The target is a transcobalamin-like C-terminal domain-containing protein from Pocillopora.

Target sequence: MEPITVTIALHWDTNIVDKPIPAPYTTKVSQGTFLIDIMKKAANEDVDGPFNKYSTTYYGNVGDFVIAMDGVEQDPAKNLYWMIRDKQTGNLTPTGIDQYQPQDGSTTVFSYEETVMSHHERLTRG

Starting minibinder sequence: MITLREAVKIAARYIAENYPDSNYDIDLTDEEVEEILEDGDVYYKRYENAIILALILPDGSEMRFLVTNEGEILQLPSGFPLHKADEIVERLL

Folding the sequences together gives this model.
């Protein structure tokens, strides 16, 4: 048995969400463990903690879609959504929490972000 | 108005550039795009100013994008349900 070490973390702009960002959760799991099971493990280990305050909505064709972390709900009216990113690359996970398997030594960040067309702002005509 | 084929090419390049382990081709030929369409490896909804699409990758994962008529691309949250896209399109465009 060869456990891996994985970390999950929360992030937001404290000007948008006026509360402190909680400490990350680090644990050892079996290789191939799905992100949702890491979230459940974190929730179970501290039932009053920030990781036990997540919400998802289940869609049969995609699985569980994260709508809240630490009691902070998405706000579609302001284009604020929970992005799930690999900290090293900064990229969104390629799949949702039901299918994503973090690598040994990785940190997965649930980041509360405004969805904007930043590609257009950088590419300007020319 | 951007065509579906153009939007698929833009999304595929985005995937290849940002996810090098995906085994996704950087520069799809017209024939490769047609194969993706014929195999049902893309789902989409067209809006006046954009296409919302999901590409099914060779490993079975599914990435979701908004591509504007000008060719701008935004990756949507992991697992974002395409049937909820009307709201995000209204606010972004």
């Amino acid at each position: 048995m060869e456990p891996i070490t994985v970390t999950i973390a929360l992030h937001w702009d404290t000007n948008i969400v006026d509360k402190p960002i909680p400490a990350p959760y680090t644990t050892k799991v079996s290789q191939g463990t799905f992100l949702i099971d890491i979230m459940k493990k974190a929730a179970n280990e501290d039932v009053d903690g920030p990781f036990n305050k997540y919400s998802t909505t289940y869609y049969g064709n995609v699985g569980d879609f994260v709508i809240a972390m630490d009691g902070v709900e998405q706000d579609p009216a302001k284009n604020l959504y929970w992005m799930i990113r690999d900290k090293q690359t900064g990229n969104l996970t390629p799949t949702g929490i039901d299918q994503y398997q973090p690598q040994d030594g990785s940190t997965t960040v649930f980041s509360y972000e405004e969805t904007v067309m930043s590609h257009h702002e950088r590419l300007t005509r020319g | 108005m951007i065509t579906l084929r153009e939007a698929v090419k833009i999304a595929a390049r985005y995937i290849a550039e940002n996810y090098p382990d995906s085994n996704y081709d950087i520069d799809l030929t017209d024939e490769e795009v047609e194969e993706i369409l014929e195999d049902g490896d893309v789902y989409y909804k067209r809006y006046e100013n954009a296409i919302i699409l999901a590409l099914i990758l060779p490993d079975g994962s599914e990435m979701r994008f908004l591509v504007t008529n000008e060719g701008e691309i935004l990756q949507l949250p992991s697992g974002f349900p395409l049937h909820k896209a009307d709201e995000i399109v209204e606010r972004l465009l």

All structures and binding outcomes described here are computed predictions, and none comes from an assay.

Round 1 applies G79T+R91N to the starting design, the current lead. Binder G79, in a loop, grazes target V62, F65 and G96, while binder R91, in helix 3, lies against target P76, A77 and N79 and hydrogen-bonds to the backbone of P76 and A77. It seems from the prediction that this variant binds much less strongly than the current lead. No reliable pose emerges, and either crowding at position 79 or loss of the arginine's contacts could be responsible.

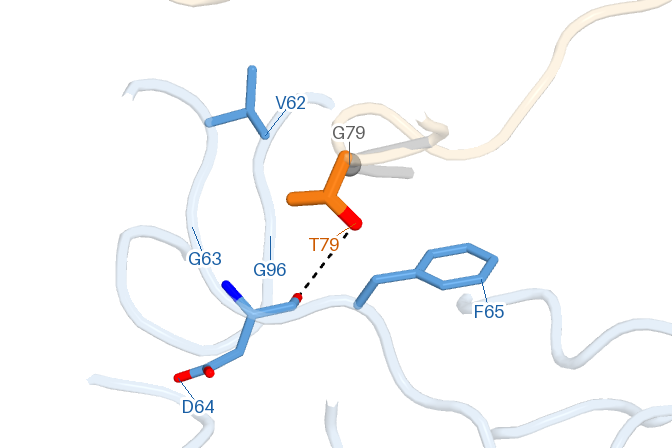
G79T near target V62, F65 and G96, with the old side chain in gray, the new one in orange and target residues in blue. These views use one predicted model apiece and draw its polar contacts as dashes; a bond that most other predictions lack is treated as absent in the text.

Round 2 tests L74N+R91W. Binder L74, on strand 4, rests on target T115 and M117, and binder R91 meets the target's P76–N79 loop. The predicted consequence is greatly weakened binding. The variant's placement is uncertain. Asparagine may suit the methionine contact poorly, and tryptophan may be too bulky for the loop, but the effects cannot be separated.

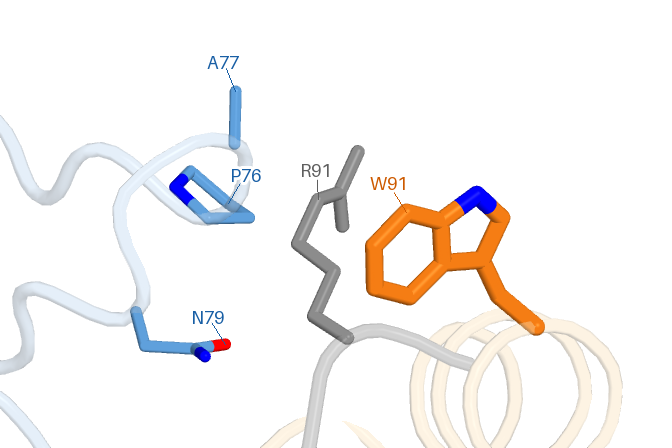
R91W overlaid on the earlier pose, with target P76, A77 and N79.

Round 3 combines E72T+F80I. Binder E72, on strand 4, only brushes target M117, H119 and E121, whereas the binder's loop residue F80 sits against target F65 and Y81. Against the current lead, the pair is predicted to give a far poorer binder. No dependable complex is obtained. Isoleucine may fail to replace a flat ring on this aromatic surface, although E72T could also contribute.

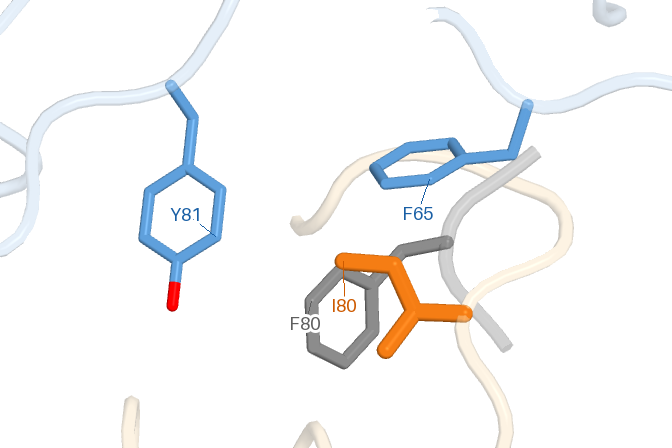
F80I overlaid on the earlier pose, with target F65 and Y81.

Round 4 makes G71H+Q75M, both on strand 4. Binder G71 has no persistent target contact, and binder Q75 leans on target L92. The variant appears, in the model, to bind much more weakly than the current lead. Its pose is unresolved, and the original contacts do not explain the loss, since methionine should be compatible with leucine. Replacing the glycine might disturb the binder's own fold.

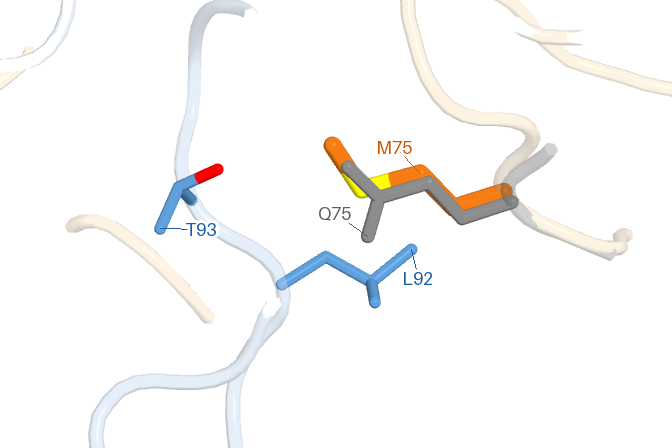
Q75M overlaid on the earlier pose, with target L92 and T93.

Round 5 introduces R64L+L92T. Binder R64, on strand 3, has marginal contact with target V62, and binder L92, in helix 3, rests on target T115. The computed result is sharply weakened binding. No trustworthy pose is found. Threonine offers less nonpolar surface than leucine and is less favorable in a helix, but removing the arginine may matter too.

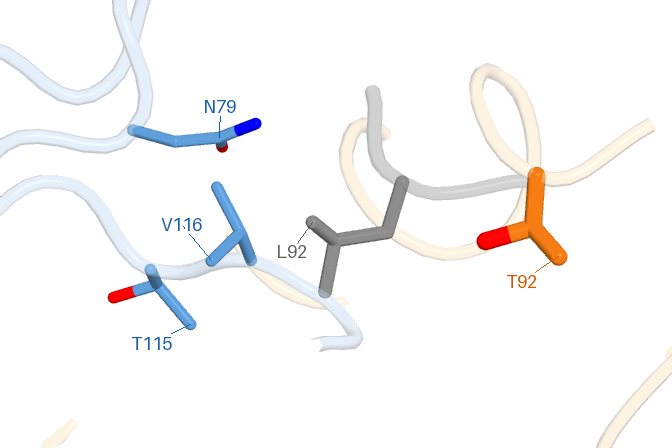
L92T overlaid on the earlier pose, with target N79, T115 and V116.

Round 6 tests G79T alone, replacing the binder glycine that skims target V62, F65 and G96. The change is predicted to leave a far poorer binder than the current lead. The pose is again unreliable, so G79T is enough to account for round 1. The loop probably needs either the close approach or the backbone angles that glycine allows, both difficult for a branched threonine.

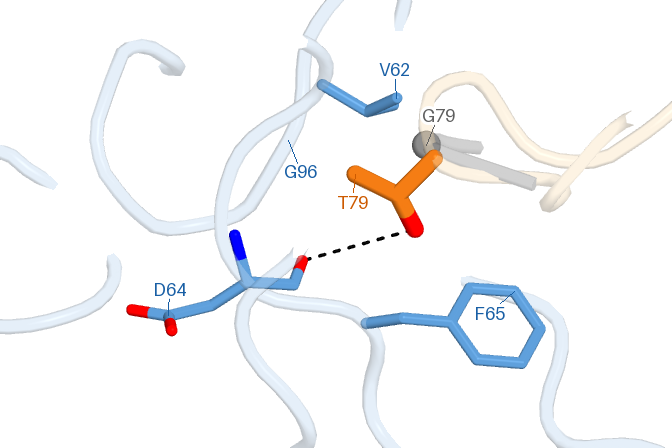
G79T with target V62, D64, F65 and G96.

Round 7 pairs Y19K+L74F. The binder's loop residue Y19 lies against target N91, L92 and P94 and hydrogen-bonds to the backbone of that leucine, while binder L74 contacts target T115 and M117. Modelling suggests that the variant binds much less strongly than the current lead. It has no well-defined pose. Lysine would give up the tyrosine's ring and hydroxyl, and phenylalanine may not fit the leucine's space.

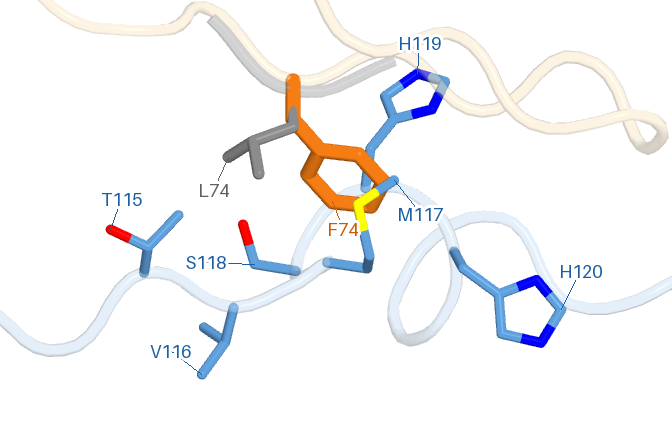
L74F overlaid on the earlier pose, with target T115, M117 and H119.

Round 8 applies L74F+P81L. Binder L74 sits on target T115 and M117, and the binder's loop residue P81 meets target Y59 and F65. The expected consequence is greatly weakened binding. The complex cannot be placed with confidence. L74F is shared with round 7, making it a suspect, but losing a proline that stiffens the loop against aromatic rings is also a plausible cause.

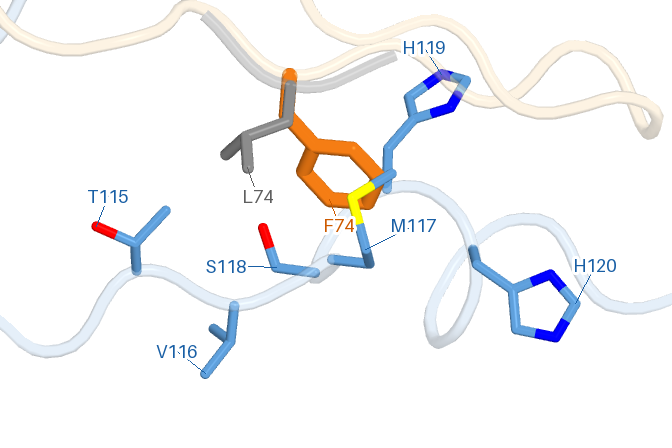
L74F overlaid on the earlier pose, beside the target segment from T115 to H120.

Round 9 tests R91N alone. Binder R91 contacts target P76, A77 and N79, with hydrogen bonds to the backbone of P76 and A77. Against the current lead, R91N is predicted to give a better binder, and it is carried forward. Binder N91 retains a hydrogen bond to the target P76 backbone and forms one to target N79 through its own backbone. Elsewhere, binder F80 loses its contact with target Y81. A short polar side chain may let the helix settle against this target loop better than a long, flexible one. The result also points to G79T as the source of the loss in round 1.

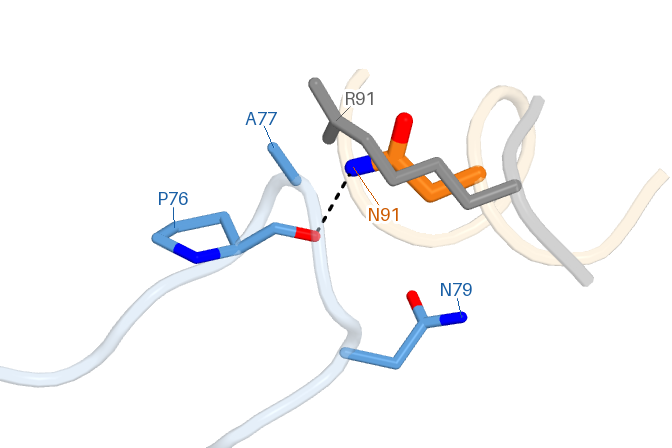
R91N with target P76, A77 and N79.

Round 10 adds E72K+H83F to the new lead. Here binder E72 rests on target M117, and binder H83, in helix 3, lies against target Y59. The variant is modelled as binding much less strongly than the current lead. No credible pose results. The charge reversal may be unfavorable near target H119 and R125, while phenylalanine lacks the hydrogen-bonding ability of histidine.

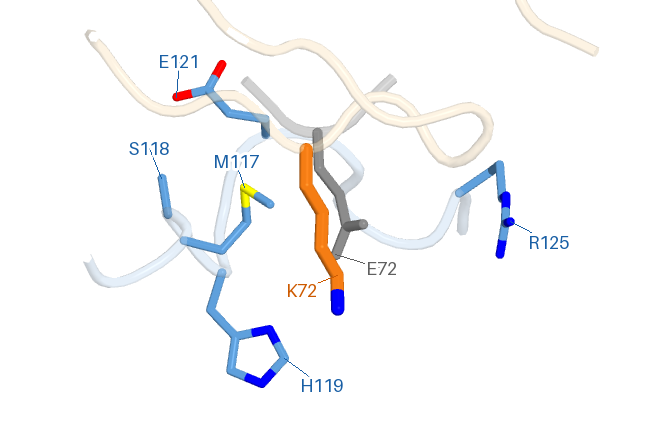
E72K with target M117, H119, E121 and R125.

Round 11 combines P77S+H83F. The binder's loop residue P77 nestles among target F65, Y81 and M83, and binder H83 contacts target Y59. The predicted effect is a steep fall in binding strength. The pose is indeterminate. Serine would put a small polar group on a hydrophobic patch and loosen the loop, though H83F, also present in round 10, may share the blame.

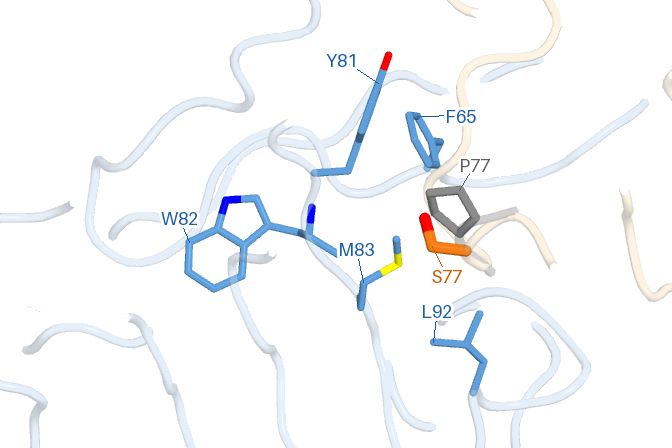
P77S overlaid on the earlier pose, with target F65, Y81 and M83.

Round 12 makes Y19N+R64W. Binder Y19 now leans on target N91 and hydrogen-bonds to the target L92 backbone, while binder R64 just reaches target V62. Relative to the current lead, the pair is predicted to yield a far poorer binder. No reliable arrangement is found. Asparagine may be too short to reproduce the tyrosine's bond. As in round 7, however, the tyrosine is not replaced alone, and the bulky tryptophan could be disruptive.

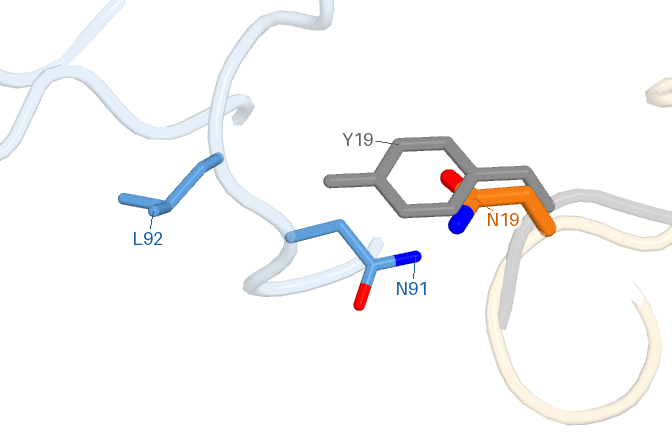
Y19N overlaid on the earlier pose, with target N91 and L92.

Round 13 introduces E62K+L92K. Binder E62, on strand 3, brushes target P94 and T95, and binder L92 now only grazes target N79 and T115. It seems from the computation that this variant binds far more weakly than the current lead. Its placement is uncertain, and such light contacts do not explain so large a loss. The shift toward positive charge may be unfavorable, or the leucine may help hold the binder's helix in place.

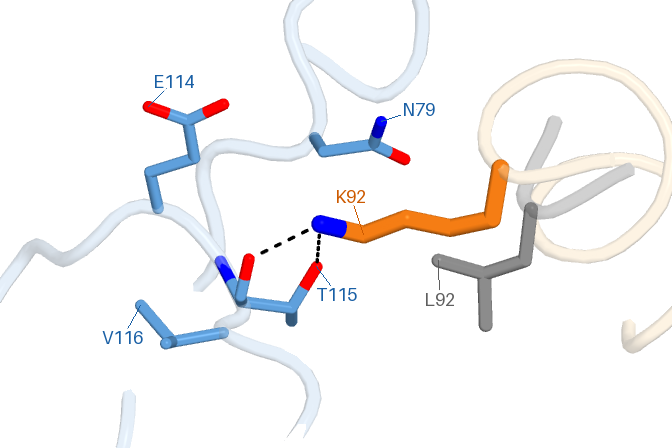
L92K with target N79, E114 and T115.

Round 14 tests T68D+E72D. Binder T68, on strand 3, and binder E72, on strand 4, both lie against target M117. The predicted consequence is strengthened binding, and both changes join the lead. Binder D68 keeps the M117 contact, while binder D72 rests on target H119 instead. Short acidic side chains may suit this edge of the site, where target R122 and R125 are nearby, although no salt bridge is identified and neither change is tested alone.

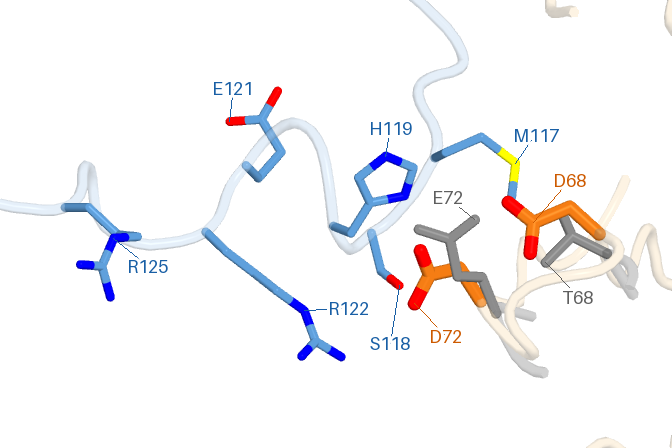
T68D+E72D with target M117, H119, R122 and R125.

Round 15 applies K84M+I88L in helix 3. Binder K84 contacts target Y59, and binder I88 contacts target Y81. Against the current lead, the pair is predicted to give a better binder, and both changes are kept. Binder M84 now lies on target F65, and binder L88 stays on target Y81. Further along the helix, binder N91 gains contact with target P76, and binder L92 leaves target N79 and meets M117. Methionine plausibly suits the aromatic patch better than a charged lysine, and leucine may seat the helix more comfortably, but the gain belongs to the pair.

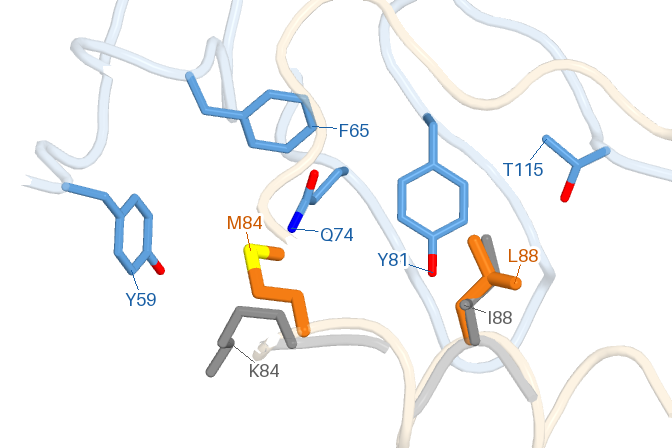
K84M+I88L with target Y59, F65 and Y81.

Round 16 pairs M63I+S78E. Binder M63, on strand 3, rests on target P94, and the binder's loop residue S78 hydrogen-bonds to both the side chain and the backbone of target T93. The variant is expected to bind much less strongly than the current lead. No dependable pose is obtained. Glutamate is probably too long to reproduce the serine's bonds and cannot ordinarily act as a donor, while the branched isoleucine may fit less well against the proline.

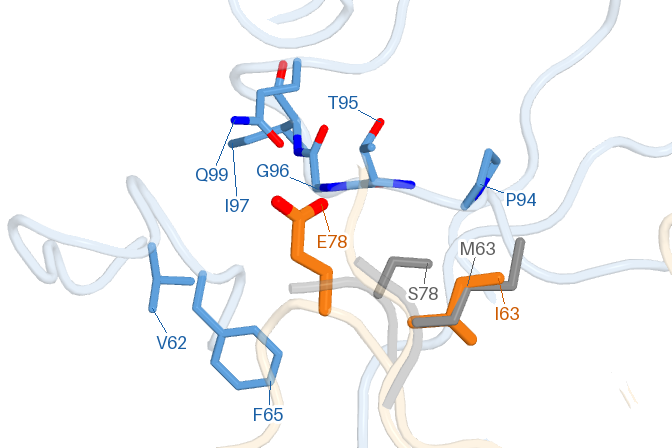
M63I+S78E overlaid on the earlier pose, with target P94, T95 and G96.

The best design overall is the one from round 15, which carries T68D+E72D+K84M+I88L+R91N. It is predicted to bind far more strongly than the starting design, and its interface is modelled with confidence.

Final sequence: MITLREAVKIAARYIAENYPDSNYDIDLTDEEVEEILEDGDVYYKRYENAIILALILPDGSEMRFLVDNEGDILQLPSGFPLHMADELVENLL

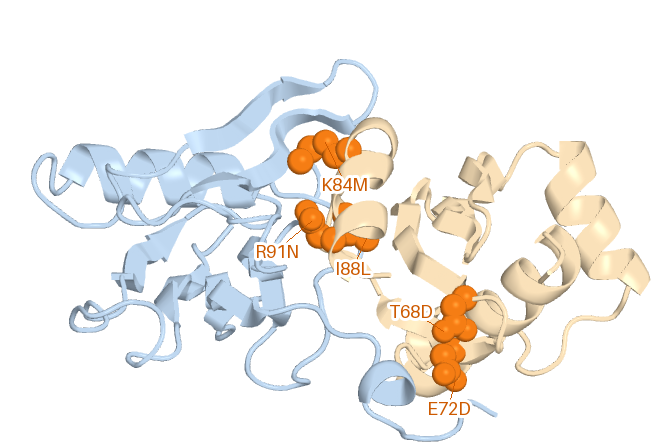
The final complex, with the target in pale blue, the binder in pale orange and side chains that differ from the start as orange spheres.

The predictions favor a binder that covers the target's hydrophobic patch of Y59, F65, Y81 and M83 with nonpolar side chains. Binder P77, F80 and P81 do this from the loop, supported by M84 and L88 in helix 3, while binder H83 stays against target Y59 and hydrogen-bonds to it in the final model. Within that loop, the models favor glycine at binder position 79 and a small hydroxyl at 78 facing target T93.

Around this patch, the favored binder has a short amide at position 91 for target P76 and N79. Binder N18 and Y19 hydrogen-bond to target N91 and L92, respectively, binder Q75 lies on target L92, and binder M63 covers target P94. Target M117 is met by the binder's leucines at 66, 74 and 92, with aspartates at 68 and 72 preferred, as a pair, beside target M117 and H119.

The clearest thing to avoid is threonine at binder position 79, the only unfavorable change tested alone. The predictions also argue for caution over replacing binder Y19, S78 or the loop's prolines and phenylalanine, putting phenylalanine at 74 or 83, making 74 or 92 polar, or swapping the acids at 62 and 72 for lysine. Each of those warnings rests on paired changes and is correspondingly less certain.